User: A phenylalanine near the end of my target, a bacterial Roadblock/LAMTOR2 domain-containing protein, touches all three helices of an 82-residue minibinder.

Target: MFNRAGFNLVITEEGIRAINNTLGNLVLESGARAVLLLDKGGQLIAAQGETNALDTLSLAALITGSFSSTKAIAGLLGENEFKVMFQQGTNHSIFMAALSNTQNILATIFPNAITVGRIKYKCLQVLDTLEEQMKAMYSSTPESPFRKAAAAEPKINDLF

Starting binder: STPREEYDEAASQFLSYFYAIADLKQKGDTPRNRSIARALLELMEAAFDRTVSLVENHPEFGEEERREVRFAQRLLDLVRAN

Co-folded model of the target and the binder:
């Protein structure tokens, strides 16, 4: 069943607290510098670790864009989409894993002193928990993203 | 995925690019931030084009979605002007 992540998401205080605990433990156990939970619509759901030093809104949008842009590549291989993406820089790397049923992405930013094998192992251990936590926050009634944003148009114009 | 699901995903992505650009402008007008905002704007334009194409090519979309696309065009114009 297609999951309409981001468009049906209802954030509750209890739900976000549980997710933050899961992500915080992932940071501590993996040694990651930061962990971000995103939806495929580009919304940043939660972040833990050294998030004040990172431009998390830009990261959320760009990571989501990367998954969307590689979907055609996956199609050429007979895949619907890639489930995992790994980007390695000189000093830092990003491991990204898609959650299967909630259309979410778990992104883990880590120094290259930590192996991707260790990060992958730790991330995979929490995916089922995150999937259950996210499932609890999705509504059955979708809301049009543009329609919701248009209702706030006067405040949106103030951002520029 | 259905045309509706593709439209809603593209619309959400468009808005995420918009908010990220706005946030960067509030953090300071630096060459680095301008470069990132320019990259986000290209993605915002691509997402806009996807919403337009979906509305034009699928008859289940009507006047409501055309109004929504006109709203999105206004946001795009706002970013381009600033």
């Amino acid at each position: 069943m297609f999951n309409r992540a981001g468009f049906n998401l209802v954030i509750t205080e209890e739900g976000i607290r549980a997710i933050n605990n899961t992500l915080g433990n992932l940071v501590l156990e993996s040694g990651a510098r930061a962990v971000l939970l995103l939806d495929k619509g580009g919304q940043l759901i939660a972040a833990q670790g050294e998030t004040n030093a990172l431009d998390t809104l830009s990261l959320a949008a760009l990571i989501t864009g990367s998954f969307s842009s590689t979907k055609a590549i996956a199609g050429l291989l007979g895949e619907n989409e890639f489930k995992v993406m790994f980007q390695q820089g000189t000093n830092h790397s990003i491991f990204m894993a898609a959650l299967s049923n909630t259309q979410n992405i778990l992104a883990t930013i880590f120094p290259n002193a930590i192996t991707v094998g260790r990060i992958k192992y730790k991330c995979l251990q929490v995916l089922d928990t995150l999937e259950e936590q996210m499932k609890a926050m999705y509504s059955s009634t979708p809301e049009s993203p543009f329609r919701k944003a248009a209702a706030a148009e006067p405040k949106i114009n103030d951002l520029f | 995925s259905t045309p509706r699901e593709e439209y809603d995903e593209a619309a959400s992505q468009f808005l995420s690019y918009f908010y990220a650009i706005a946030d960067l402008k509030q953090k300071g007008d630096t060459p680095r931030n301008r470069s990132i905002a320019r990259a986000l704007l290209e993605l915002m334009e691509a997402a806009f084009d996807r919403t337009v194409s979906l509305v034009e090519n699928h008859p289940e979309f009507g006047e409501e979605e055309r109004r929504e696309v006109r709203f999105a065009q206004r946001l795009l114009d706002l970013v381009r002007a600033n």

How does the binder sit?

Advisor: That residue is target F146. Binder helices 1 and 3 also gather around target F160, while helix 1 runs past the target's K40–G42 loop. All structures and binding outcomes here are computed predictions, and none is measured.

User: What does A72L do in binder helix 3?

Advisor: It is predicted to impair binding. Alanine and leucine both touch target F146, but with leucine, binder F14 loses its contact there. The larger side chain may crowd its neighbours.

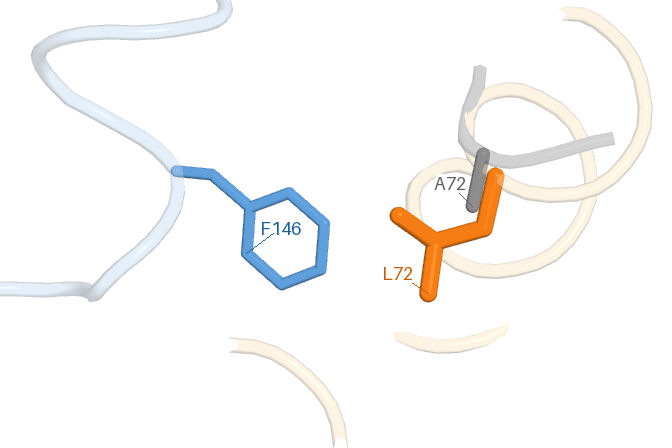
A72L beside target F146, with the old side chain gray, the new one orange and target residues blue. Each close-up shows one of several predicted models, with close polar atoms joined by dashes; a bond that most other predictions lack is treated as absent in the text.

User: And F18M, in helix 1?

Advisor: Predicted affinity holds level, so the starting design remains the template, the best design so far. Methionine meets target I156 and F160 as phenylalanine does, suggesting that either hydrophobic side chain serves.

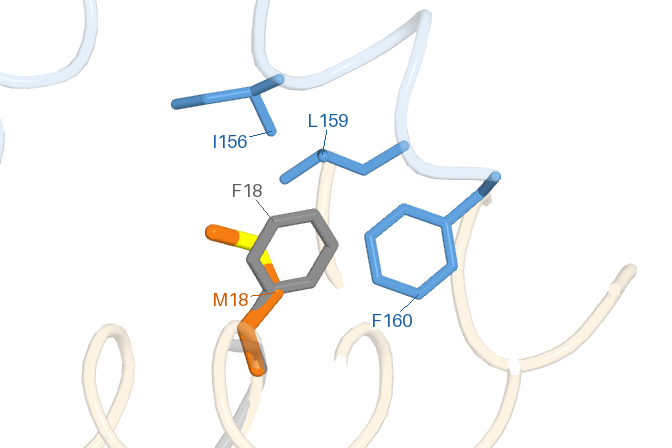
F18M with target I156, L159 and F160.

User: What about S12R?

Advisor: This variant is less likely to bind, by the model. Arginine reaches target F7 but gives up serine's hydrogen bond to the backbone of target G41. Its bulk may fit poorly beside that loop.

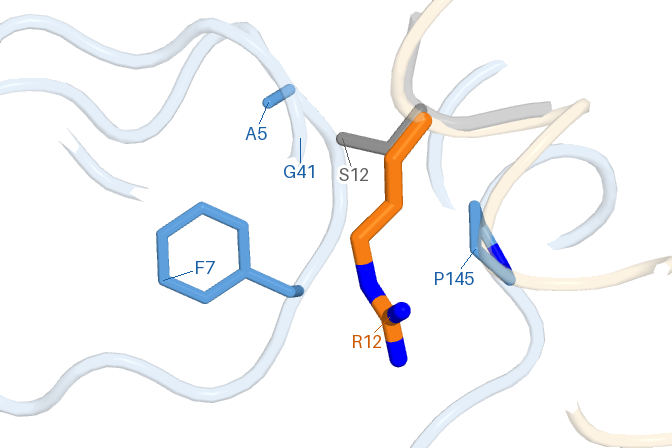
S12R with target F7, G41 and P145.

User: How does E9D fare?

Advisor: Predicted affinity falls. Glutamate only grazes target K40 and a few other residues, and the shorter aspartate makes no lasting contact. Binder S12 and Q13 lose hydrogen bonds to the target loop's backbone, so the cost may be indirect.

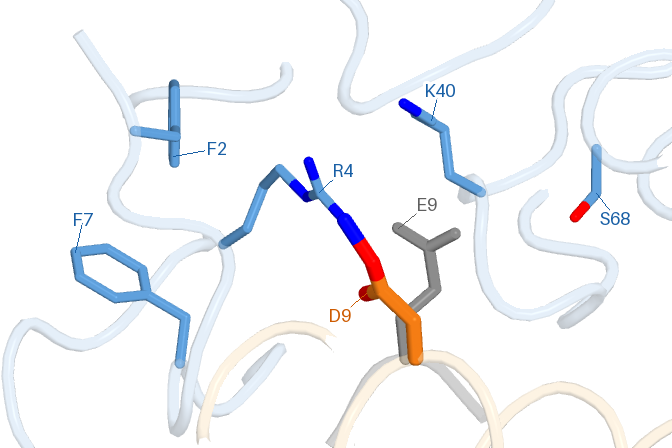
E9D with target F2, F7, K40 and S68.

User: What happens with E68P, in helix 3?

Advisor: The modelled interface deteriorates. Proline still touches target F146 but loses glutamate's hydrogen bond to target S144, and binder F71 slips off F146. Proline may also distort the helix.

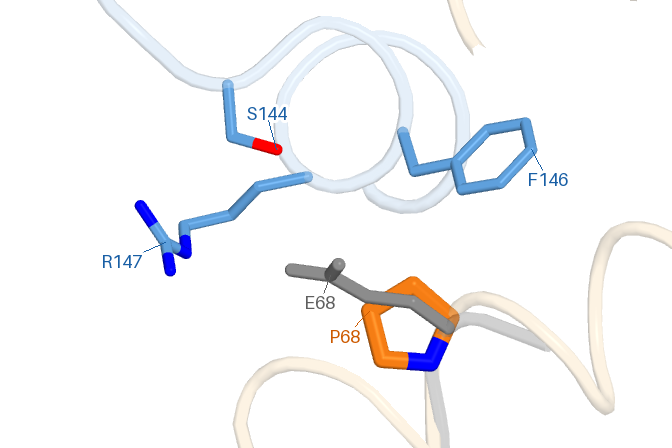
E68P with target S144, F146 and R147.

User: And S16T, in helix 1?

Advisor: Predicted affinity rises sharply, and this variant becomes the template. Serine rests only against target G42, whereas threonine also touches target A61 and hydrogen-bonds to the backbone of target G41, a bond binder S12 gives up. Binder E9 gains contact with target K40, and binder Y17 with target G65. The added methyl group probably fills a small gap and settles the helix.

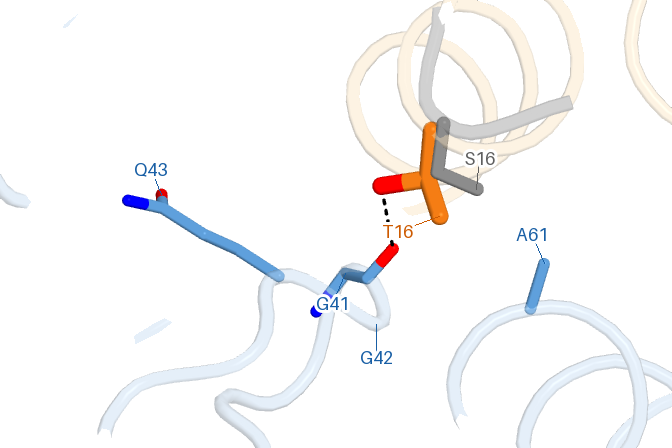
S16T with target G41, G42 and A61.

User: What does Q13Y do?

Advisor: It is predicted to impair binding relative to the new template. Tyrosine keeps glutamine's contacts with target G41 and T64 and adds target S68, so the contacts alone do not explain the decline.

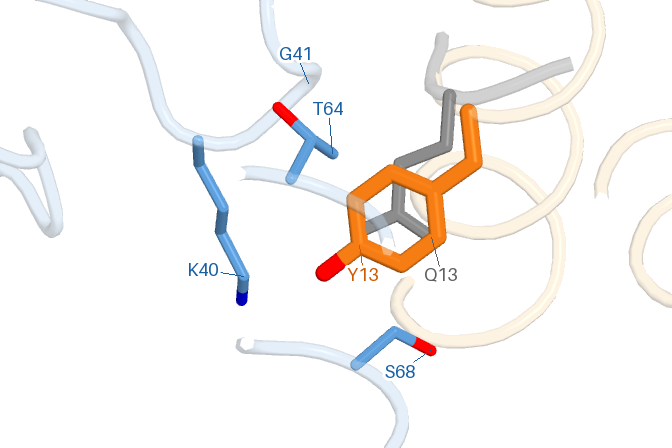
Q13Y with target K40, G41, T64 and S68.

User: How about E64Y, in helix 3?

Advisor: Predicted binding is about the same, and the template stays. Glutamate forms a salt bridge with target R147, which tyrosine merely brushes. That charge pair appears dispensable.

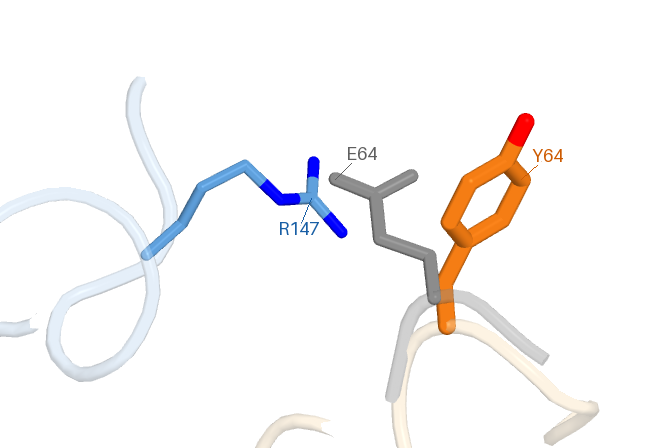
E64Y beside target R147.

User: And T16A?

Advisor: The modelled interface deteriorates. Alanine keeps the contact with target G42 but neither reaches target A61 nor bonds to target G41. Binder S12 recovers its own bond to G41 without making up the loss, which supports a role for threonine's combined hydroxyl and methyl groups.

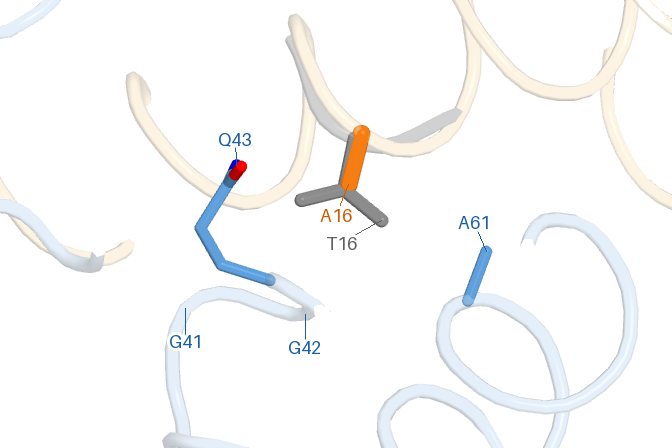
T16A with target G41, G42 and A61.

User: What comes of E5M, early in helix 1?

Advisor: Predicted affinity hardly moves, and the substitution is not kept. Glutamate only skims target N3 and A5, and methionine finds no stable partner, so little seems to be at stake.

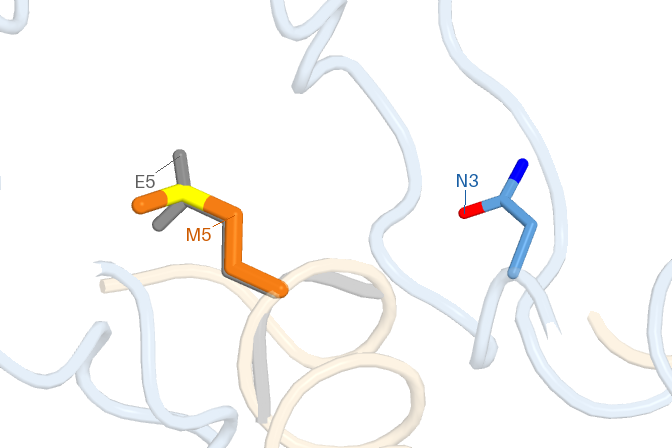
E5M near target N3.

User: What about L78Q, in helix 3?

Advisor: The variant is about as likely to bind, by the model, and the template is unchanged. Leucine's packing against target N157 and F160 gives way to a hydrogen bond with N157, perhaps an even trade.

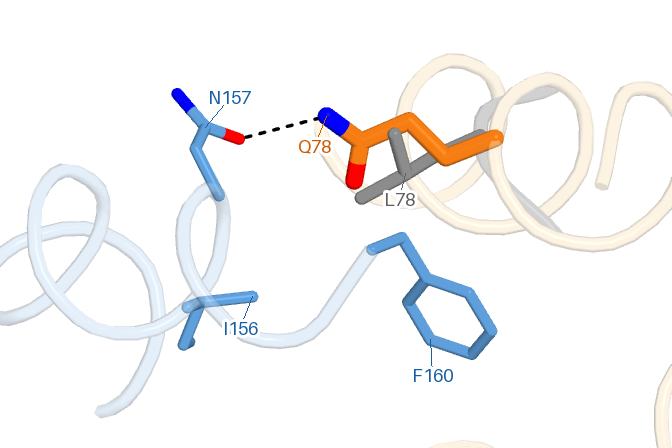
L78Q with target I156, N157 and F160.

User: How does Q13M fare?

Advisor: Predicted affinity falls. Methionine still touches target G41 and T64, but binder Y17 loses target G65 and binder L40 loses target A61. Since tyrosine also does worse, glutamine's polar amide may suit this spot beside the loop backbone.

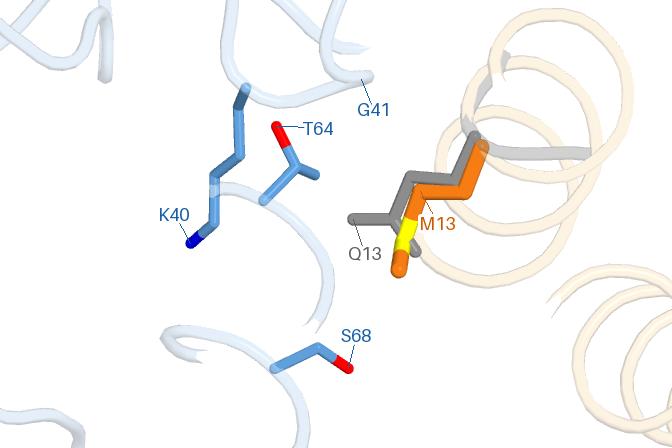
Q13M with target K40, G41, T64 and S68.

User: And A20G, in helix 1?

Advisor: This substitution is predicted to impair binding. Alanine lightly touches target L57 and A61, while glycine has no steady contact. Removing the methyl group may leave a gap, and glycine's flexibility may loosen the helix.

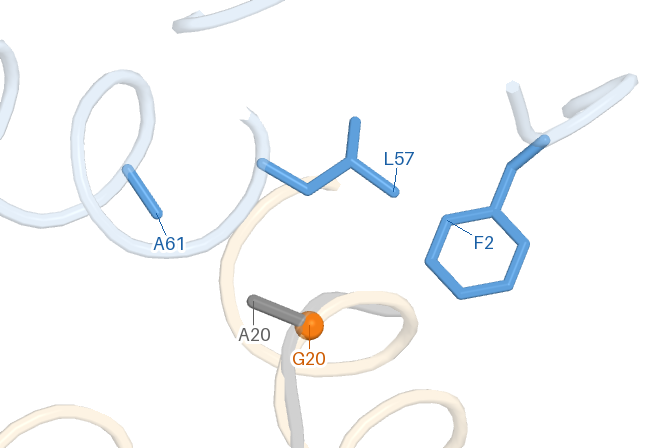
A20G with target F2, L57 and A61.

User: What does L15Y do?

Advisor: The variant is less likely to bind, by the model. Leucine lies against target P145, F146 and A149, and tyrosine loses F146, as do binder Y7 and A11. The larger ring probably pushes this cluster apart.

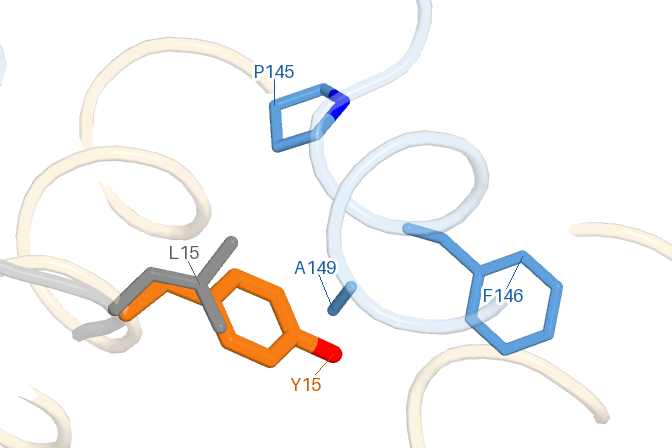
L15Y with target P145, F146 and A149.

User: What happens with L43V, in helix 2?

Advisor: Predicted affinity falls steeply. Valine touches target G65 as leucine does, but binder Y17 loses G65 and binder L40 loses target A61. A shorter side chain, branched near the backbone, may underfill the space and support the helix poorly.

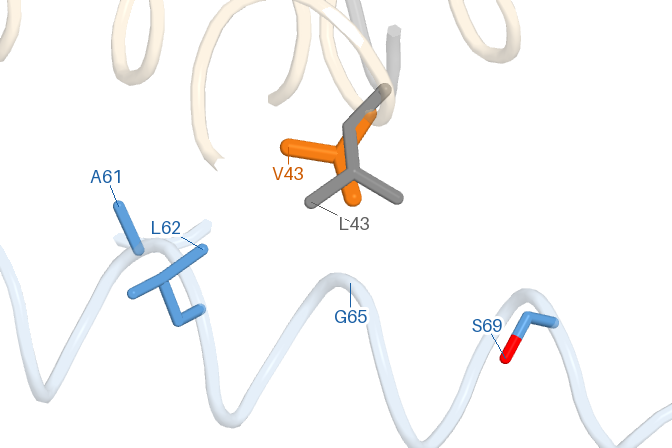
L43V with target A61, L62, G65 and S69.

User: And L43F?

Advisor: The modelled interface improves, and the substitution joins S16T in the template. Phenylalanine keeps leucine's contact with target G65 and extends to target L62, while binder Y17 gains target T64. Glycine has no side chain, so G65 plausibly leaves a hollow that a broad ring fills better than leucine or valine.

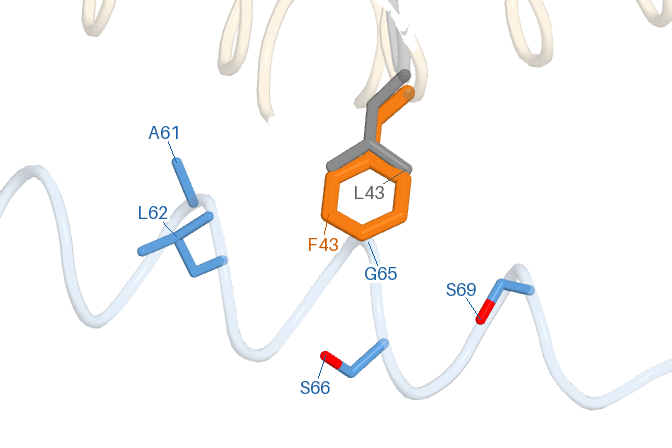
L43F with target A61, L62, G65 and S69.

User: How about E5R?

Advisor: Predicted binding is essentially unchanged, so the template keeps glutamate, which now has no steady target contact. Arginine only grazes target N101 and Q103. As with methionine, charge seems to matter little here.

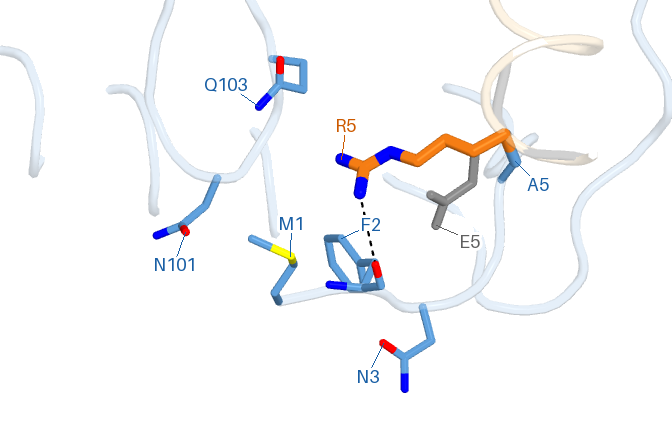
E5R with target N3, A5, N101 and Q103.

User: What does R74I do in helix 3?

Advisor: Predicted affinity stays level, and arginine is retained. Isoleucine loses the salt bridge to target E153 and makes no lasting contact itself. Binder L75 and L78 pick up target I156, which may compensate.

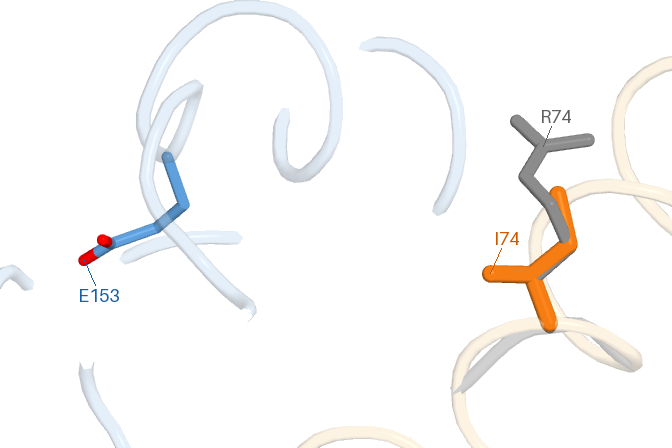
R74I beside target E153.

User: Which design is best overall?

Advisor: The one carrying S16T and L43F. It is far more likely to bind than the start, by the model, and its interface is predicted with confidence.

Final binder: STPREEYDEAASQFLTYFYAIADLKQKGDTPRNRSIARALLEFMEAAFDRTVSLVENHPEFGEEERREVRFAQRLLDLVRAN

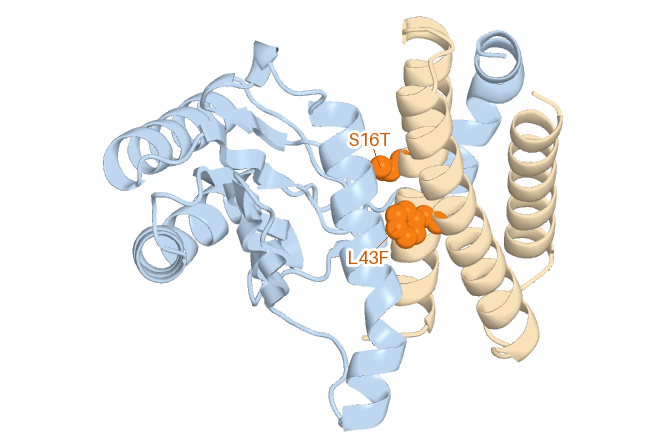
The final complex, with the target pale blue, the binder pale orange and the S16T and L43F side chains as orange spheres.

User: So what does this target want from a binder?

Advisor: The predictions favor close filling around the target's glycines. At binder position 16 they prefer threonine, which bonds to the backbone of target G41 while touching target A61. At position 43 they prefer a large hydrophobic ring over target L62 and G65. Along helix 1, they favor keeping binder Q13, A20 and E9, which forms salt bridges with target K40 and K71 in the final design.

They also favor preserving the snug fit of binder L15, E68 and A72 around target F146. Target F160 sits among mostly hydrophobic binder residues, including F18, A22, L78 and V79, with methionine tolerated at 18 and glutamine at 78. Binder position 5 is permissive, and the salt bridge at either 64 or 74 can go at little predicted cost.

The predictions argue against extra bulk at binder positions 12, 15 and 72, smaller side chains at 9, 16, 20 and especially 43, tyrosine or methionine at 13, and proline at 68.